Biochemist: The target is sugar fermentation stimulation protein B from Gammaproteobacteria: MSTLESAKKSQKESDWHRADIVAALHKQGWSLRRLSLHHGYKSAGALKNALDRPWPKGQKIIADAIGISPDEIWPTRYHKAFSGEWN

The starting nanobody, numbered sequentially along its chain, is: QVQLQESGGGLVQAGGSLRLSCTTSGRTSNLSPLSWFRQAPGEEREFVGAIGLFSGITYYADSVKGRFTISRDNAKNTFYLQMNSLKTEDTAVYYCAAAHGTYGFDREEAIDYWGQGTQVTVSS

Modelled complex:
């Protein structure tokens, strides 16, 4: 690993750890499983996928439940592709 | 500190339409959802509907599904309640409301901020 590449990665905004996201949901009275079923997904594990990989709709659903903007929870997912939303 | 201001209330005949607006100001971070409630004379406030600020997903009470639509204009910090096919039982003071998080948002106890209300009267 090059020191320069490590330094560049360490300067990037960091996403919330998945444990912190789950805890924030629990503080609002939600679980990922309940939130998934609430939004009509057949699998109670559906919204867990938003923790594993980029999924804009799932991220927005979780963000609504926590009350924090999705780009604050996952800054690295919103660096460029999502910064132009005007809705 | 969040301020909510409703407008657009009035008198309308049954079968008619009316659009309410709610303008939000102040520190609006961490507010989701934005909601509408209503209160008829002698009754408790009841949930009408809500919109998630980030997802845009709308929620409606069964009594208004198919007749009422909630939308938002991000550029104006305003959200709307479009009321169609109005009935006399829709007569009430309508409140916009805001809460932190979505759990329990359909209950007035979970609401952190209320507007002052706007009267809607539906005549037969």
């Amino acid at each position: 690993m090059s020191t320069l590449e490590s330094a560049k990665k360490s300067q990037k905004e960091s996403d919330w750890h998945r444990a912190d996201i789950v805890a924030a949901l629990h503080k609002q009275g939600w679980s990922l499983r309940r939130l998934s079923l609430h939004h009509g997904y057949k699998s109670a594990g559906a919204l867990k996928n938003a923790l594993d990989r980029p999924w804009p709709k799932g991220q927005k659903i979780i963000a609504d439940a926590i009350g924090i903007s999705p780009d604050e929870i996952w800054p690295t997912r919103y660096h460029k592709a999502f910064s132009g939303e005007w809705n | 500190q969040v301020q909510l201001q409703e407008s657009g209330g009035g008198l309308v005949q049954a079968g008619g339409s009316l659009r309410l607006s709610c303008t939000t100001s102040g520190r609006t971070s961490n507010l989701s959802p934005l909601s509408w409630f209503r209160q008829a004379p002698g009754e408790e406030r009841e949930f009408v509907g809500a919109i998630g600020l980030f997802s845009g997903i709308t929620y409606y009470a069964d009594s208004v599904k198919g007749r009422f639509t909630i939308s938002r204009d991000n550029a104006k910090n305003t959200f709307y309640l479009q009321m169609n096919s109005l009935k006399t039982e829709d007569t009430a003071v309508y409140y916009c409301a805001a809460a932190h998080g979505t759990y329990g948002f359909d209950r007035e106890e979970a609401i952190d901020y209320w507007g002052q209300g706007t009267q809607v009267t539906v005549s037969s």

Every structure and binding effect here is computed, with nothing measured in an assay.

In the binder, P33V+F105Y changes CDR1 and CDR3 residues that have no stable target contact. Is it a predicted improvement?

Structural biologist: Yes, an improvement, and it becomes the parent sequence. Tyr105 packs against and hydrogen-bonds to target His38, which binder Tyr59 stops touching. Val33 makes no stable contact, but neighbouring Ser32 shifts its hydrogen bond to the backbone of target Asp64. Either mutation could be responsible.

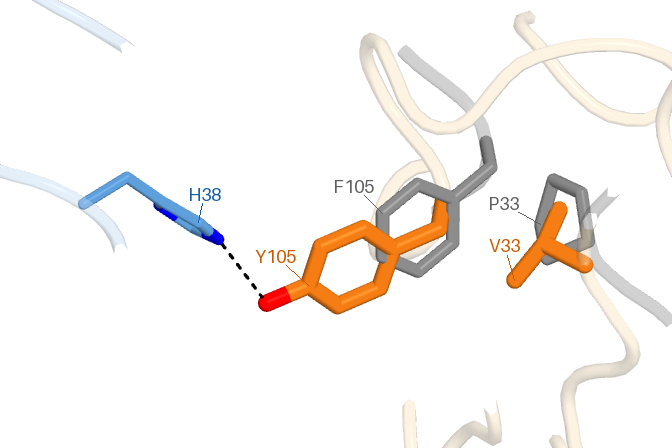
P33V+F105Y with target His38, showing old side chains in gray, new ones in orange and target residues in blue. Throughout, dashed lines are the polar contacts of just the one model drawn; the text counts only contacts that most of the models share.

Biochemist: In CDR3, Thr102 hydrogen-bonds to target Trp30 and touches Asp64 and Ala65, while Tyr103 lies against target Gly29 and Trp30. Is predicted binding lower or higher after T102V+Y103L?

Structural biologist: Probably lower. Val102 keeps the packing but lacks threonine's hydroxyl and loses the hydrogen bond, while Leu103 moves to target Gln28. Either change might cost something.

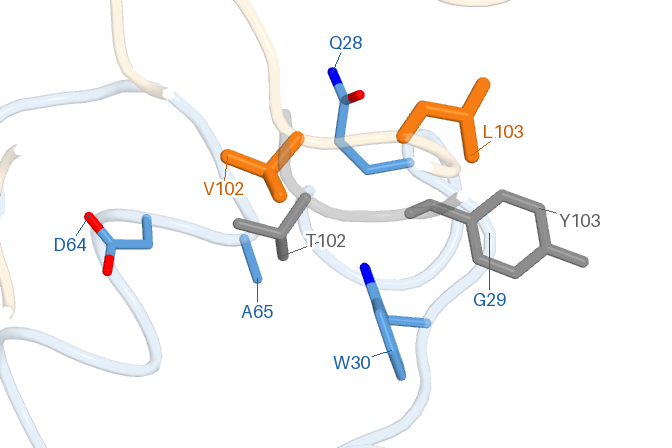
T102V+Y103L with target Gln28, Gly29, Trp30, Asp64 and Ala65.

Biochemist: CDR2's Ile57 rests against target His39 and Ile61. Your predicted verdict on I57Q: tighter, looser or the same?

Structural biologist: Far looser, with no reliable binding pose. Polar glutamine probably suits this hydrophobic contact poorly.

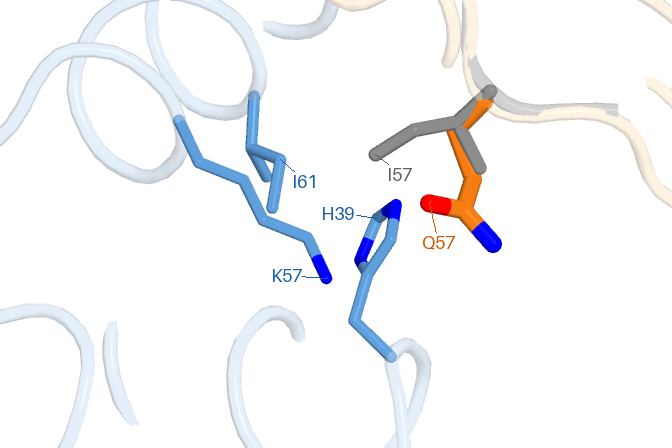
I57Q overlaid on the parent pose, with target His39, Lys57 and Ile61.

Biochemist: CDR2's Phe54 contacts target Ala63, Asp64 and loop residues Ile68, Ser69 and Pro70, and its backbone hydrogen-bonds to Asp64. Is F54A expected to bind less well?

Structural biologist: Yes, much less well. No convincing complex emerges, probably because a methyl group cannot cover the surface the ring does.

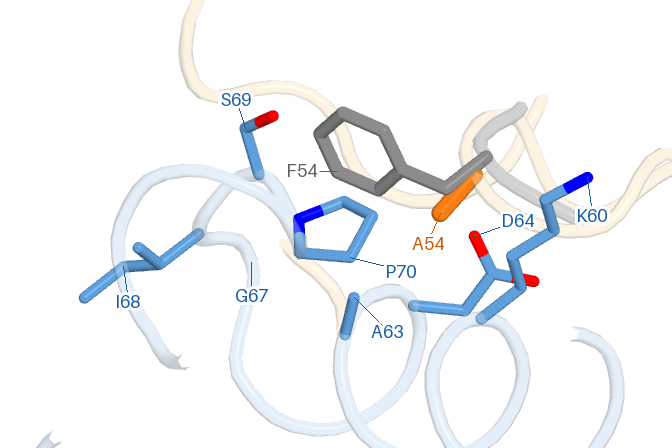
F54A overlaid on the parent pose, with target Ala63, Asp64, Ile68 and Pro70.

Biochemist: F54Q+H100S replaces that ring along with CDR3's His100, which grazes target Ile66 and Gly67. Does the prediction improve?

Structural biologist: No, a large step backward, and the pose is uncertain. Losing the ring could suffice, as with alanine, though the effect of H100S isn't separable.

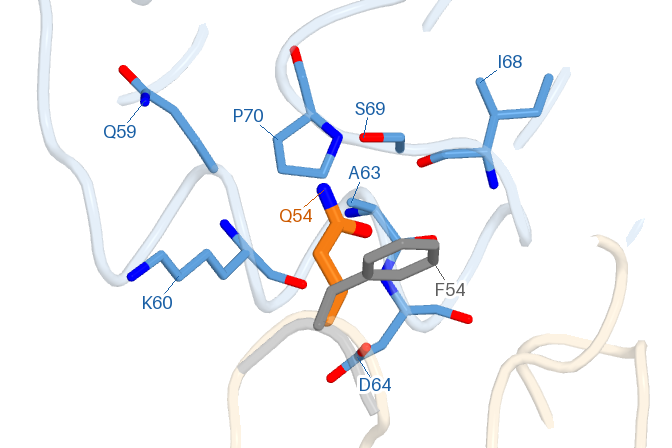
F54Q overlaid on the parent pose, with target Lys60, Asp64, Ile68 and Pro70.

Biochemist: CDR2's Tyr59 hydrogen-bonds to target His39, and CDR3's Gly101, beside Thr102, brushes target Gln28, Asp64 and Ala65. Is modelled binding lower or higher after Y59F+G101K+T102A?

Structural biologist: Lower. Phe59 meets target His38 and His39, and Lys101 reaches target Gln28, but Ala102 hardly makes contact and binder Ser32 loses its packing. The new contacts apparently don't repay the hydrogen bonds lost with the hydroxyls.

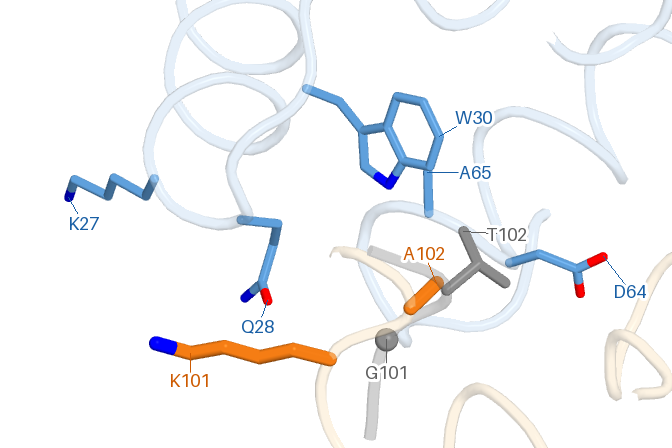
G101K+T102A with target Gln28, Trp30, Asp64 and Ala65.

Biochemist: Binder Ser32 and Tyr105 pack against and hydrogen-bond to target Asp64 and His38, respectively. Is S32F+Y105W computed to be tighter, looser or the same?

Structural biologist: Far looser, without a trustworthy pose. Phenylalanine may crowd the place where serine fits against the target backbone, but the larger tryptophan could contribute too.

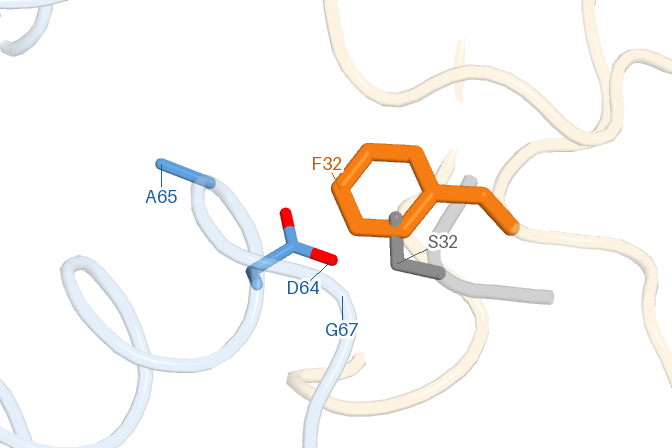
S32F with target Asp64, Ala65 and Gly67.

Biochemist: Y103P removes the ring lying against target Gly29 and Trp30. Is this mutant predicted to bind less well?

Structural biologist: Yes, much less well, and it cannot be placed reliably. Proline restricts the backbone and removes its amide hydrogen, which may distort CDR3.

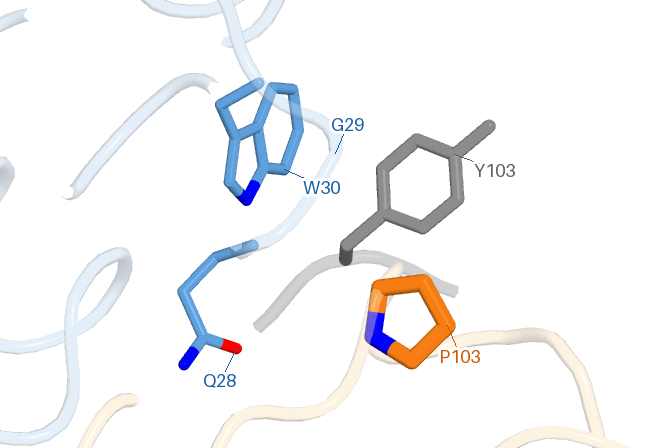
Y103P overlaid on the parent pose, with target Gln28, Gly29 and Trp30.

Biochemist: N30S+T102V+I111Y again alters the threonine bonded to target Trp30. CDR1's Asn30 skims target Gly67, and CDR3's Ile111 has no lasting contact. Is an improvement expected?

Structural biologist: No, a step backward. Ser30 and Tyr111 stay peripheral, and Val102's backbone hydrogen-bonds to target Trp30 and the Ala65 backbone. However, Tyr103 leaves target Trp30 and Tyr105 loses its bond to target His38, suggesting that CDR3 sits less favourably.

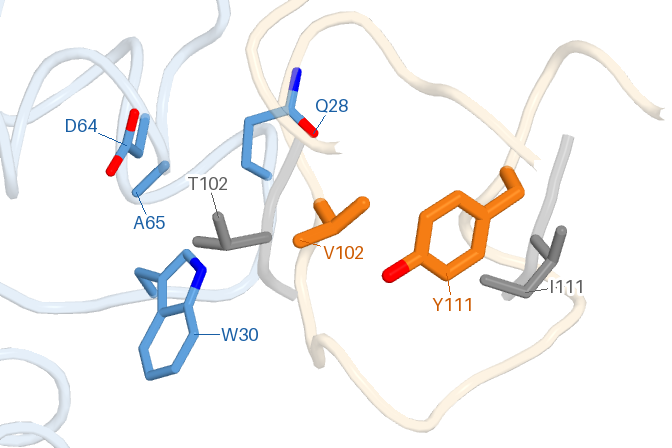
T102V+I111Y with target Gln28, Trp30, Asp64 and Ala65.

Biochemist: With Y103L alone, at the contact with target Gly29 and Trp30, is predicted binding lower or higher?

Structural biologist: Neither, essentially the same, so the parent sequence stays. Leucine keeps both contacts, making the ring look dispensable. That points to T102V for the probable loss in the earlier pair.

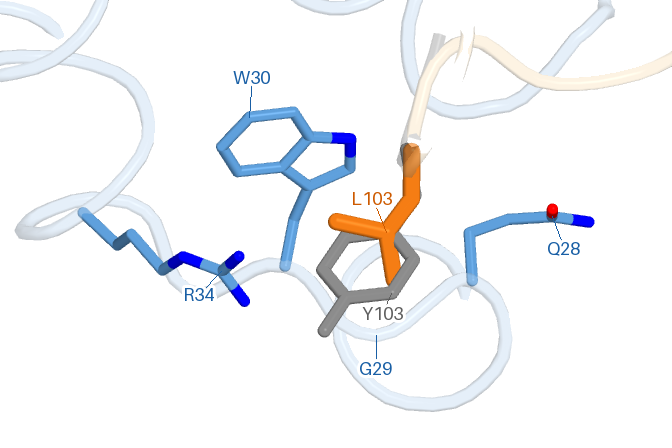
Y103L with target Gln28, Gly29, Trp30 and Arg34.

Biochemist: Binder Ser32 and Thr102 both lean on target Asp64, which CDR2's Gly52 only grazes. What is the computed verdict on S32A+G52L+T102V?

Structural biologist: Far looser, with no dependable pose. Hydrogen-bonding hydroxyls disappear and leucine adds bulk where space may be scarce, but I can't apportion the blame.

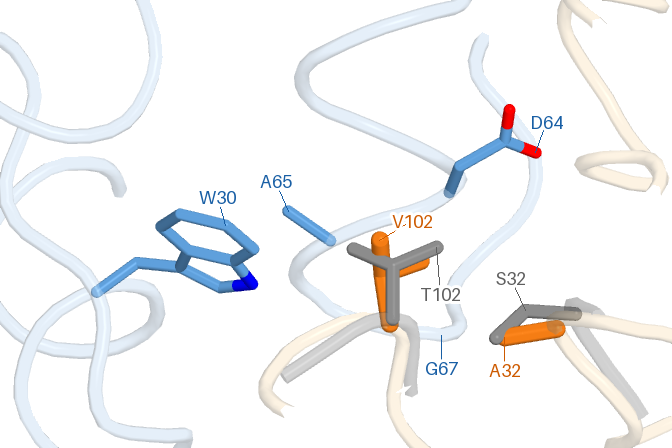
S32A+T102V overlaid on the parent pose, with target Trp30, Asp64, Ala65 and Gly67.

Biochemist: Beside the Phe54 ring, binder Ser55 touches target Lys60 and hydrogen-bonds to Asp64 through both backbone and side chain. Is F54R+S55Y expected to bind less well?

Structural biologist: Yes, much less well, and its placement is unresolved. Charged arginine probably suits the ring's largely nonpolar patch poorly, and tyrosine may be too long to reproduce serine's bonding.

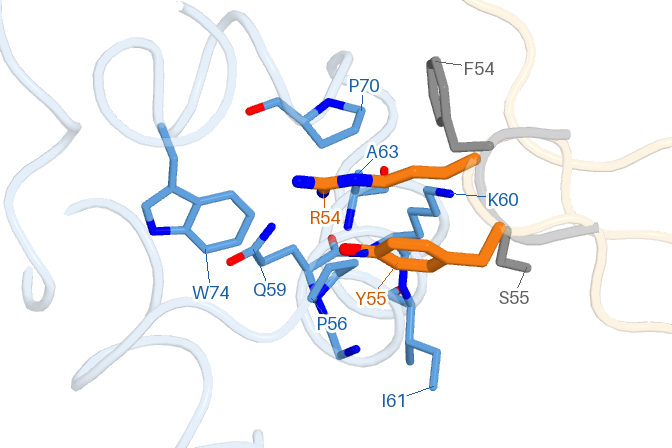
F54R+S55Y overlaid on the parent pose, with target Lys60, Ile61, Ala63 and Pro70.

Biochemist: Binder Asn30 and His100 lightly touch the target around Gly67, while CDR3's Glu108 has no stable contact. Is N30S+H100R+E108P a predicted improvement?

Structural biologist: Yes, and this is the new parent sequence. Ser30 and Arg100 only graze Gly67, and Pro108 stays off the interface, but binder Thr102 gains a backbone-to-backbone hydrogen bond with target Asp64. Proline might steady CDR3, though the mutated residues' own contacts don't explain the gain.

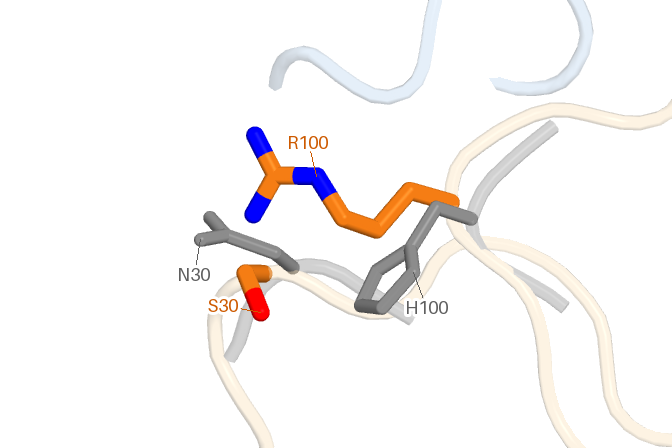
N30S+H100R, with no target residue near enough to draw.

Biochemist: Binder Gly52 just reaches target Asp64. Is modelled binding lower or higher after G52H?

Structural biologist: Much lower, with no credible pose. As with the mutant containing Leu52, I suspect a bulky side chain disrupts CDR2's fit around Asp64.

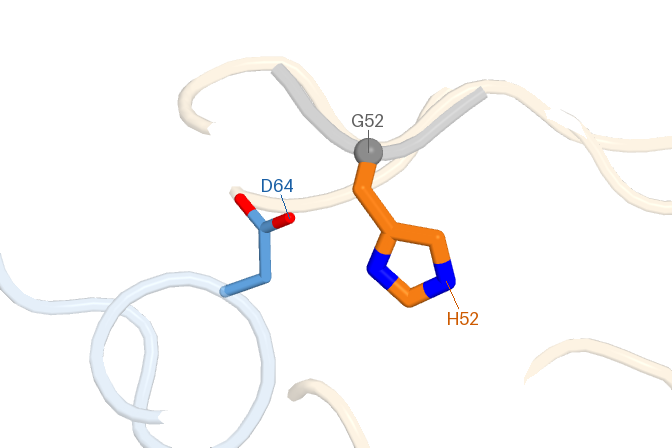
G52H overlaid on the parent pose, with target Asp64.

Biochemist: Binder Ser30 and Gly101 make only glancing contacts, including target Gly67, while Tyr105 bonds to target His38. Is S30L+G101A+Y105Q predicted to be tighter, looser or the same?

Structural biologist: Far looser, and the complex is too uncertain to read. Position 101 may need glycine's small size or flexibility, but the other mutations could also matter.

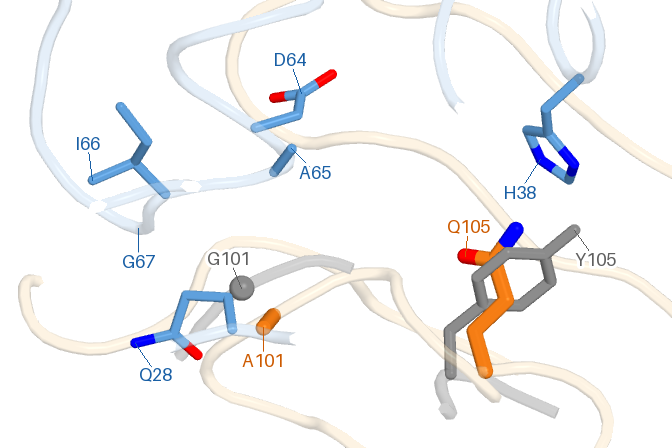
G101A+Y105Q with target Gln28, His38, Asp64 and Ala65.

Biochemist: Y105V removes the ring and hydroxyl that engage target His38. Is it expected to bind less well?

Structural biologist: No, it is predicted to bind better, and becomes the parent sequence. Val105 has no persistent target contact, and binder Thr102 loses its backbone bond to target Asp64. The contacts don't explain this gain, but neither lost interaction seems essential.

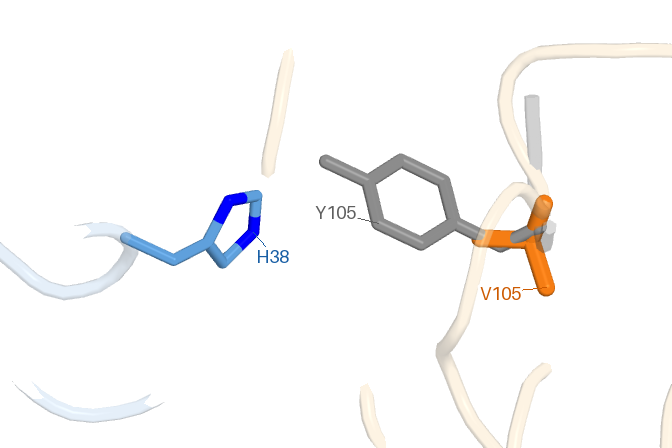
Y105V with target His38.

Biochemist: Binder Ser30 brushes target Gly67, and Tyr59 now both packs against and hydrogen-bonds to target His39. Does S30L+Y59S improve the prediction?

Structural biologist: No, a large step backward, leaving no reliable pose. Serine is probably too short to reach His39, although both mutants containing S30L fare badly, so leucine may share the blame.

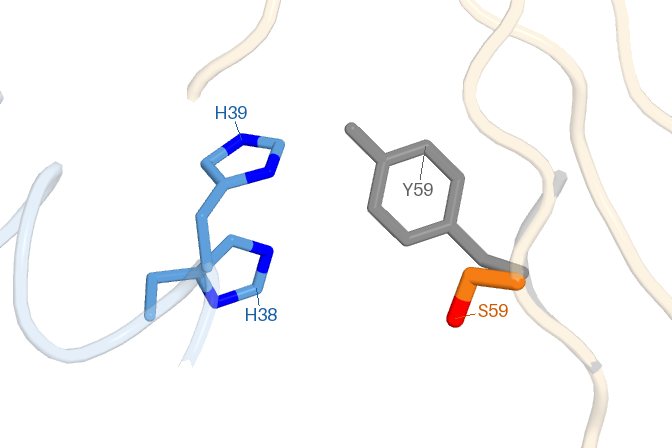
Y59S overlaid on the parent pose, with target His38 and His39.

Biochemist: Which sequence ranks best overall?

Structural biologist: The one carrying N30S+P33V+H100R+F105V+E108P, which has a confidently modelled interface and is predicted to bind far better than the start: QVQLQESGGGLVQAGGSLRLSCTTSGRTSSLSVLSWFRQAPGEEREFVGAIGLFSGITYYADSVKGRFTISRDNAKNTFYLQMNSLKTEDTAVYYCAAARGTYGVDRPEAIDYWGQGTQVTVSS

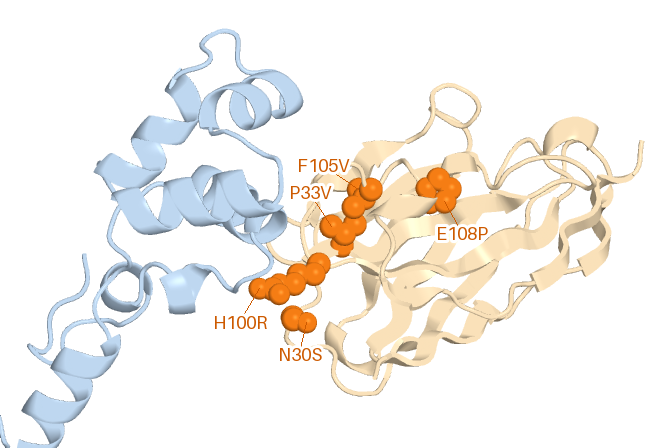
The final complex, with the target pale blue, the binder pale orange and side chains differing from the start as orange spheres.

Biochemist: What does this target want from a binder?

Structural biologist: The predictions favour hydrogen bonds around the target's helical Asp64, supplied by small polar Ser32 and Ser55 and the binder backbone from 53 to 55. Alongside them, they favour an aromatic Phe54 reaching the target's Ile68 to Pro70 loop, and a hydrophobic Ile57 against target His39 and Ile61.

Hydroxyl-bearing Tyr59 and Thr102 appear to suit target His39 and Trp30, though the evidence for them, as for the serines, comes from combined mutations. Binder position 103 accepts tyrosine or leucine, and 105 does better with valine than tyrosine. The predicted gains come from mutations outside the core contacts, so keep that core, and avoid bulk at 52, small or polar replacements at 54, a polar residue at 57 and proline at 103.